The target is UPF0352 protein MS1910 from Pasteurellaceae.

Target sequence: MAINSKYQDKQVDEILKDIIEVLEKHKAPVDLSLVVLGNMVTNLLTSSVGANQRTVLAQAFSDALLNSVKTKHH

Starting antibody Fv, with heavy (HC) and light (LC) chains each numbered sequentially: VH: QVQLQESGPGLVKPSETLSLTCTVSGFINPFSFFHWVRQAPGKGLEWLGVIHSSGSADYNTPFTSRLTISVDTSKNQFSLKLSSVTAADTAVYYCARLELPLDIHWGQGTLVTVSS VL: EIVLTQSPDFQSVTPKEKVTITCRASQSVSNFLHWYQQKPDQSPKLLIKHASTRLSGIPSRFSGSGSGTDFTLTINSLEAEDAATYYCQQDNSAPWTFGQGTKLEIK

The two are predicted to dock like this:
Amino acid sequence: MAINSKYQDKQVDEILKDIIEVLEKHKAPVDLSLVVLGNMVTNLLTSSVGANQRTVLAQAFSDALLNSVKTKHH
Amino acid sequence: QVQLQESGPGLVKPSETLSLTCTVSGFINPFSFFHWVRQAPGKGLEWLGVIHSSGSADYNTPFTSRLTISVDTSKNQFSLKLSSVTAADTAVYYCARLELPLDIHWGQGTLVTVSS
Amino acid sequence: EIVLTQSPDFQSVTPKEKVTITCRASQSVSNFLHWYQQKPDQSPKLLIKHASTRLSGIPSRFSGSGSGTDFTLTINSLEAEDAATYYCQQDNSAPWTFGQGTKLEIK
Repeated sequence: MAINSKYQDKQVDEILKDIIEVLEKHKAPVDLSLVVLGNMVTNLLTSSVGANQRTVLAQAFSDALLNSVKTKHH
Repeated sequence: QVQLQESGPGLVKPSETLSLTCTVSGFINPFSFFHWVRQAPGKGLEWLGVIHSSGSADYNTPFTSRLTISVDTSKNQFSLKLSSVTAADTAVYYCARLELPLDIHWGQGTLVTVSS
Repeated sequence: EIVLTQSPDFQSVTPKEKVTITCRASQSVSNFLHWYQQKPDQSPKLLIKHASTRLSGIPSRFSGSGSGTDFTLTINSLEAEDAATYYCQQDNSAPWTFGQGTKLEIK
């Protein structure tokens, strides 16, 4: 629930659980897991939009991540 | 659920500013882009510009000096202002919402006539 | 600016026939080429995204192909409801541009 969306929290949580299980199956440490997730985000953006909008979306994602980490931290 | 509605005056005098608002139903998220496209009577589609919910905007080259697009996420609205209009700006104006992965939703369009 | 040139500008067609519309880009747009249908007094409707991906609810008689600079929209067995103007559109780079349109009418 780090980013507001049109999807239900239950749907997001179910998908998230499956992705976490894959990472746990491979015994991925945090740094490997972050590389995999970053590449997944990059691949989604590069396959979905042209070059001009990729940077805007990447910034939006980065800002949302930063805000989520700050809010949860405190 | 995903509905867009253009609103604004249907008649604008030459040299004045054309001002339109698009009201978006549903949730605005940080992965949405909002476009303005117009179509002169009997002509093809012309892209005017785009705005992201952050306020980041990009404009079609002929319009960079006359066009401003803005967004108000608290009201679920985005707006167009086109200054110094002439009869050549008479068109149906569409707003559109693009969500990844290329899920686009169009408003019904509103005719704006530039005439004295 | 990337210019998209469609062919033909106009075609009068018999139902059940195959229709082919082409779109040529002045420079590569990779697969960021999309096809819209517009009926009189209606908003454009997205049919095909990323050259060949048909949107949900679009009949299978519509298909798209191509990459780079040369793209094709095919209607395999034309139906009367397919009478409309068709536009290609690129979003590979700003400004986003549309082809000039192809009007299909029923004979």

All structures and binding effects described here are computed predictions that await experimental confirmation.

In the first trial, HC Val50Gly with HC Leu100Lys is predicted to make the binder inferior to the starting design, which remains the incumbent. HC Val50 originally grazes target Gln53, while HC Leu100 in CDR-H3 rests against target Leu57. The variant cannot be placed reliably on the target, so its contacts are unknown. A charge beside leucine and a cavity left by glycine are both plausible costs.

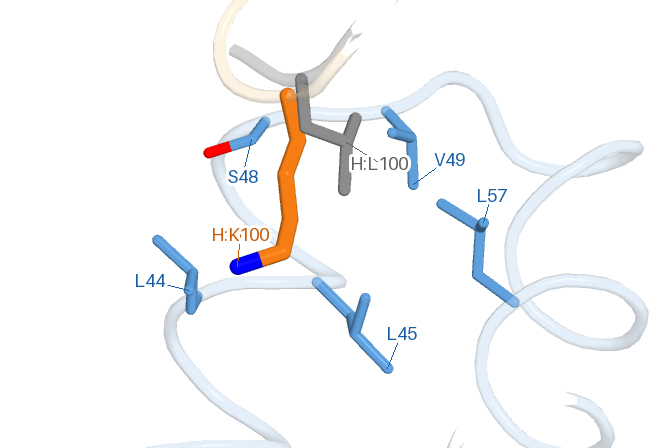
HC Leu100Lys is shown with the old side chain in gray, the new in orange, and target Leu44, Leu45, Ser48, Val49 and Leu57 in blue. These views use one predicted model apiece and draw its polar contacts as dashes; the text follows the consensus of the predictions, so the two can differ.

A substitution is made in CDR-H1: HC Pro30Phe. The predicted outcome is an improvement, and the variant becomes the incumbent. Proline only brushes target Leu57 and Ala60, whereas phenylalanine lies against both and reaches Ile3 and Phe61. The backbones of HC Phe30 and Ile28 also form hydrogen bonds with target Asn4. Covering this hydrophobic patch and securing the adjacent loop apparently outweigh the losses: HC Phe31 leaves target Leu57 and Phe61, and HC Glu99 gives up its salt bridge to target Lys6.

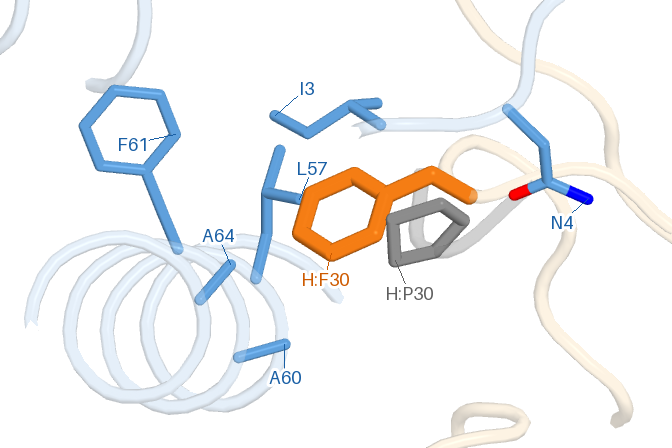
HC Pro30Phe is shown with target Ile3, Asn4, Leu57, Ala60, Phe61 and Ala64.

As a result of HC Phe33Ile, HC Ser56Leu, LC Phe32Leu and LC Asp91Leu, predicted affinity decreases, and the incumbent stays. HC Leu56 gains packing against target Gln59 and Ala60, but HC Ile33 no longer reaches target Val56. LC Leu32 loses the ring's contacts with target Ser47, Val49 and Gly50, and LC Leu91 loses a backbone hydrogen bond to target Ala51. The smaller aliphatic groups may cover these surfaces less well than rings, although no single substitution can be blamed.

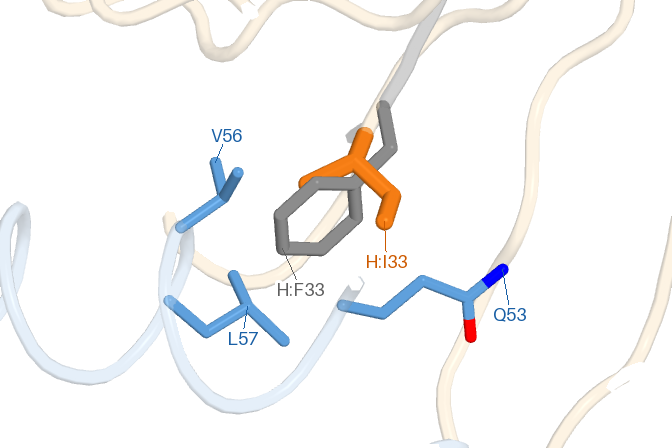
HC Phe33Ile is shown with target Gln53, Val56 and Leu57.

The next trial evaluates HC Ala57Thr with LC Ala94Ser, a pair that neither helps nor hurts modelled binding and is not retained. HC residue 57 stays at the margin of target Val56. LC Ser94 turns a faint contact with target Asn52 into a hydrogen bond, which may merely replace one made with water.

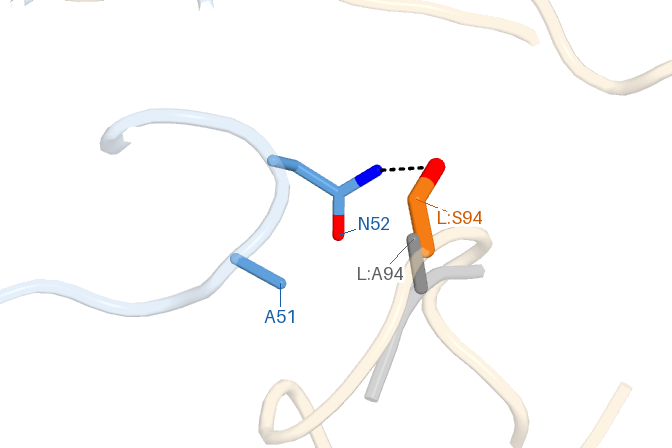
LC Ala94Ser is shown with target Ala51 and Asn52.

Given HC Asn29Asp, binding is expected to improve, and the substitution is carried forward. This CDR-H1 residue keeps its packing against target Asn4 and Ser5 and adds a hydrogen bond to the backbone of Lys6. Aspartate is about the size of asparagine but is a stronger acceptor, which probably suits an accessible backbone amide.

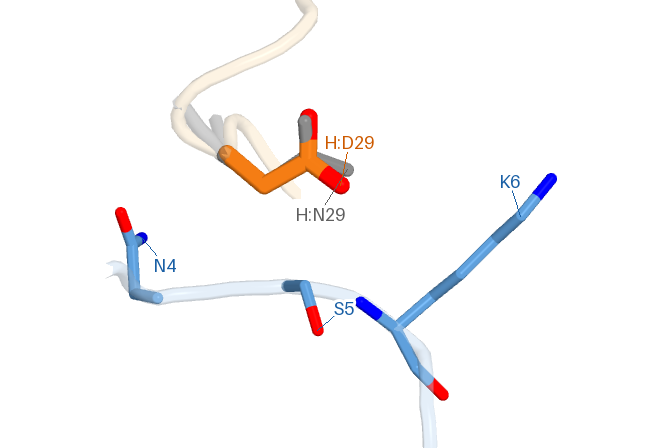
HC Asn29Asp is shown with target Asn4, Ser5 and Lys6.

Together, HC Ser56His and HC Ala57Thr in CDR-H2 are predicted to make the binder superior to the incumbent, and both are kept. Serine scarcely reaches target Val56 and Gln59. Histidine settles against these and Ala60, and forms hydrogen bonds with target Gln59 and Asp63. Its flat ring and polar nitrogens seem suited to this mixed helical face. HC Thr57 remains peripheral, so histidine is the likelier contributor, though it is not tested alone.

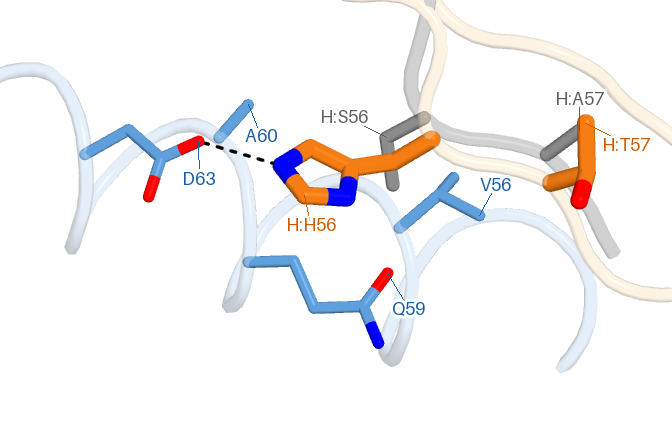
HC Ser56His and HC Ala57Thr are shown with target Val56, Gln59, Ala60 and Asp63.

Two substitutions are made in CDR-H1: HC Phe30Asp and HC Phe31Asp. The computed outcome is a steep decline, and both are discarded. HC residue 30 loses its hold on target Ile3, Leu57, Ala60, Phe61 and Ala64, and still touches Asn4 but without hydrogen bonds. HC residue 31 leaves target Ile3 and Ser5, and neighboring HC Phe27 and Asp29 also lose packing. Short carboxylates are costly to strip of water, and the nonpolar patch presumably offers little in return.

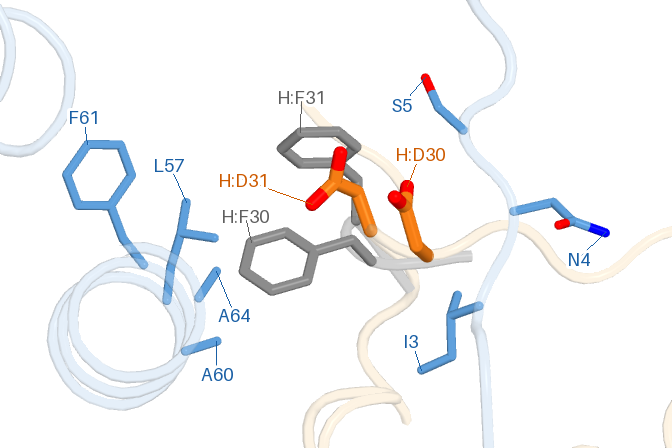
HC Phe30Asp and HC Phe31Asp are shown with target Ile3, Asn4, Ser5, Leu57, Ala60, Phe61 and Ala64.

As a result of LC Ala94His in CDR-L3, modelled affinity decreases, so alanine stays. Both side chains make only glancing contact with target Ala51 and Asn52, which leaves the decline unexplained.

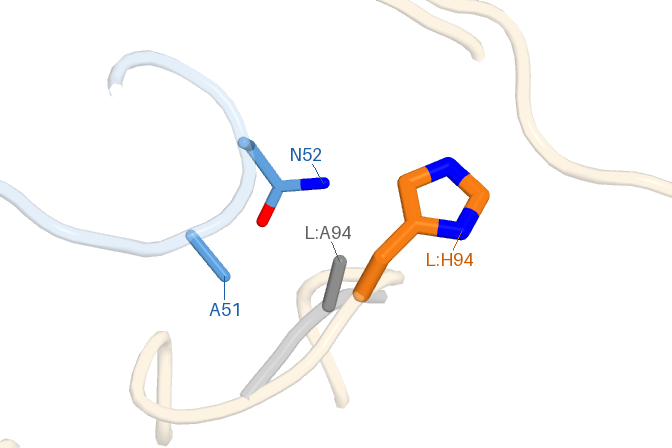
LC Ala94His is shown with target Ala51 and Asn52.

Binding is evaluated for LC Asn31Lys, which is predicted neither to help nor to hurt and is set aside. Neither residue makes a lasting contact with the target from this CDR-L1 position, so the added charge probably has no partner.

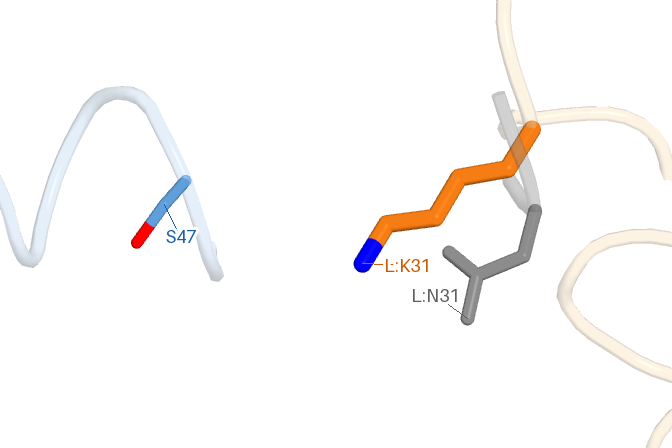
LC Asn31Lys is shown with target Ser47.

Given LC Pro95Asp and LC Trp96Thr, improved binding is expected, and both enter the incumbent. Tryptophan leans on target Asn52, whereas threonine forms a hydrogen bond with it. LC Asp95 loses proline's slight contact with the same residue. Elsewhere, HC Phe31 regains target Leu57 and LC Phe32 meets target Ser47. A small hydroxyl side chain may suit the asparagine better, and removing proline may let CDR-L3 adjust, but the trial cannot separate these effects.

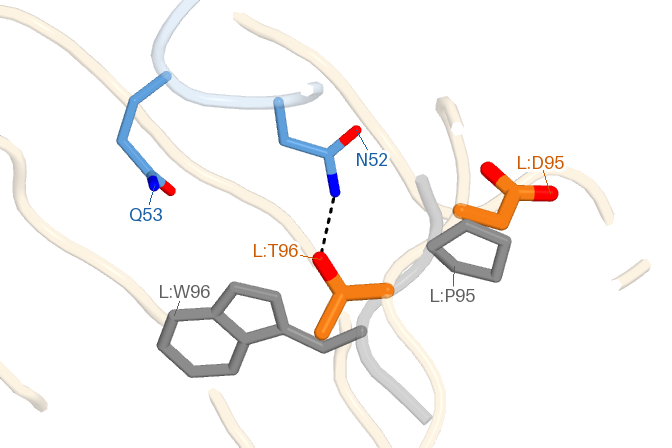
LC Trp96Thr and LC Pro95Asp are shown with target Asn52 and Gln53.

HC Val50Asn is predicted to make the binder inferior to the incumbent, and valine is retained. Valine skims target Asn52 and Val56, and asparagine lies just as loosely by Asn52 and Gln53. The recently gained contacts of HC Phe31 and LC Phe32 disappear, suggesting that valine helps indirectly by supporting the shape of the binding site.

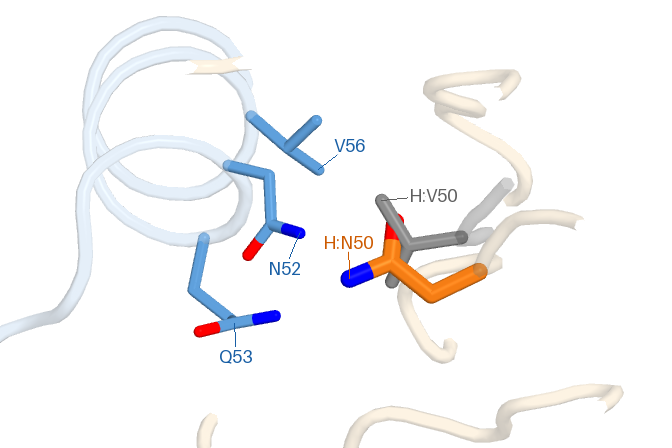
HC Val50Asn is shown with target Asn52, Gln53 and Val56.

A substitution is repeated on the present incumbent: LC Ala94His. The predicted outcome is essentially no change, and it is not adopted. Like alanine, histidine only brushes target Ala51 and Asn52, although HC His56 gains packing against target Val56 and HC Asp58 against target Asn52. The altered neighbors at LC positions 95 and 96 may make histidine easier to accommodate than before.

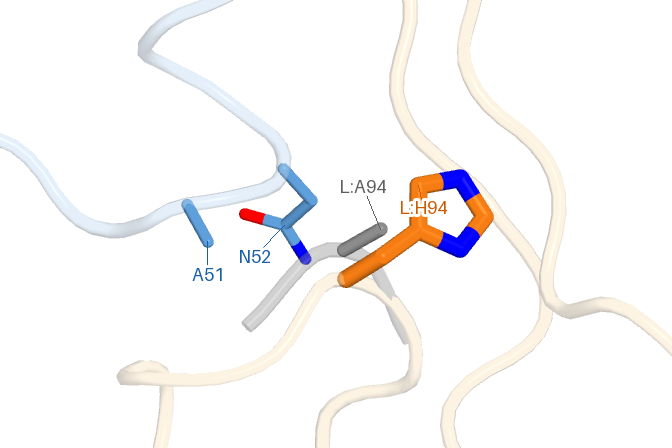
LC Ala94His is shown beside target Ala51 and Asn52.

With HC Asp58Tyr in CDR-H2, computed affinity holds, and the incumbent is unchanged. Aspartate sits at the edge of target Asn52, Thr55 and Val56, while tyrosine presses against Asn52. That gain may be offset in CDR-H1, where HC Asp29 loses its hydrogen bond to target Lys6 and HC Phe31 parts from target Leu57.

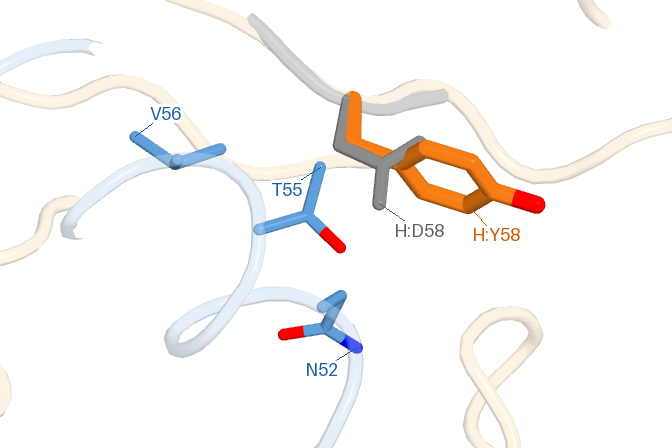
HC Asp58Tyr is shown with target Asn52, Thr55 and Val56.

Binding is evaluated for HC Asp29Gly with HC Phe30Met, a pair that is predicted to hurt and is dropped. Glycine gives up aspartate's packing against target Asn4 and Ser5 and its hydrogen bond to Lys6. Methionine still covers target Ile3, Leu57 and Ala60 but misses Phe61, and HC residues 28 and 30 lose their backbone hydrogen bonds to target Asn4. A more flexible CDR-H1 without its anchoring ring probably holds the target's N-terminal loop less securely, though the two effects cannot be told apart.

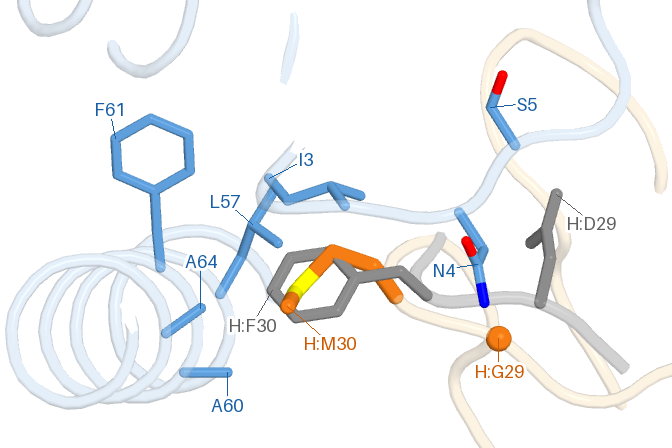
HC Phe30Met and HC Asp29Gly are shown with target Ile3, Asn4, Ser5, Leu57, Ala60, Phe61 and Ala64.

Given HC Asp58Tyr, HC Leu98Val, LC Asn92Tyr and LC Ala94His, binding is expected to improve, and all are kept. LC His94 now lies against target Ala51, with a backbone hydrogen bond to Asn52 and a further hydrogen bond to Thr55. HC Tyr58 again meets target Asn52, HC Val98 preserves leucine's contact with target Gln53, and LC residue 92 remains marginal. Nearby, HC Leu100 exchanges packing against target Val49 for a backbone hydrogen bond to Lys6. Neither HC Asp58Tyr nor LC Ala94His is predicted to help alone, so the gain may reflect cooperation between them or the influence of the other two substitutions.

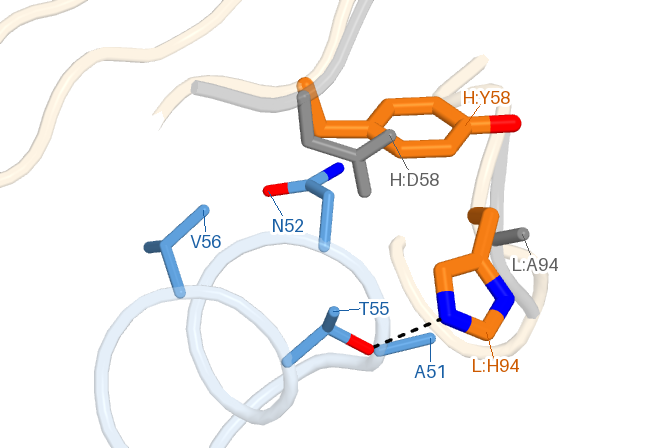
LC Ala94His and HC Asp58Tyr are shown with target Ala51, Asn52, Thr55 and Val56.

This variant is the best overall, with a confidently modelled interface and predicted binding far better than the starting design's. It carries HC Asn29Asp, Pro30Phe, Ser56His, Ala57Thr, Asp58Tyr and Leu98Val, along with LC Asn92Tyr, Ala94His, Pro95Asp and Trp96Thr.

Final sequence: VH: QVQLQESGPGLVKPSETLSLTCTVSGFIDFFSFFHWVRQAPGKGLEWLGVIHSSGHTYYNTPFTSRLTISVDTSKNQFSLKLSSVTAADTAVYYCARVELPLDIHWGQGTLVTVSS VL: EIVLTQSPDFQSVTPKEKVTITCRASQSVSNFLHWYQQKPDQSPKLLIKHASTRLSGIPSRFSGSGSGTDFTLTINSLEAEDAATYYCQQDYSHDTTFGQGTKLEIK

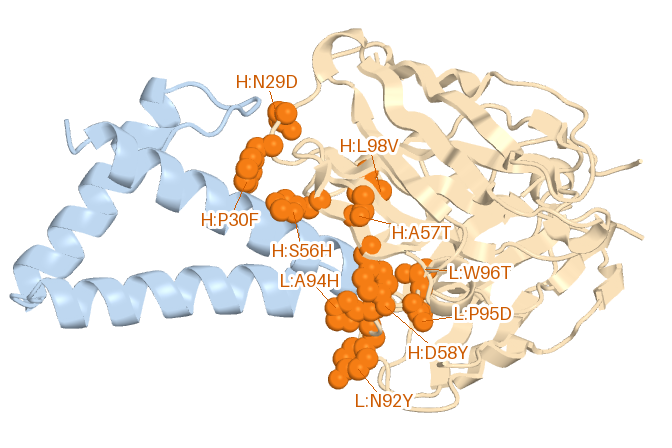
The final complex is shown with the target in pale blue, the binder in pale orange, and side chains that differ from the start as orange spheres.

Against this target, the predictions favor an aromatic side chain at HC position 30, covering the hydrophobic patch of target Ile3, Leu57, Ala60, Phe61 and Ala64. Beside it, they favor backbone pairing with target Asn4 and a compact acceptor, HC Asp29, for the backbone of target Lys6. HC Phe31, HC Phe33 and LC Phe32 extend the aromatic coverage.

Where the surface turns polar, the favored designs combine close fit with hydrogen bonding. HC His56 serves target Gln59 and Asp63, while LC Thr96, LC His94 and HC Tyr58 surround target Asn52, the last two appearing in an improvement only as part of a combination. The predictions argue against carboxylates on the hydrophobic patch, replacing HC Val50 with asparagine, and sets of substitutions that remove interface phenylalanines or loosen CDR-H1 from the target's N-terminal loop.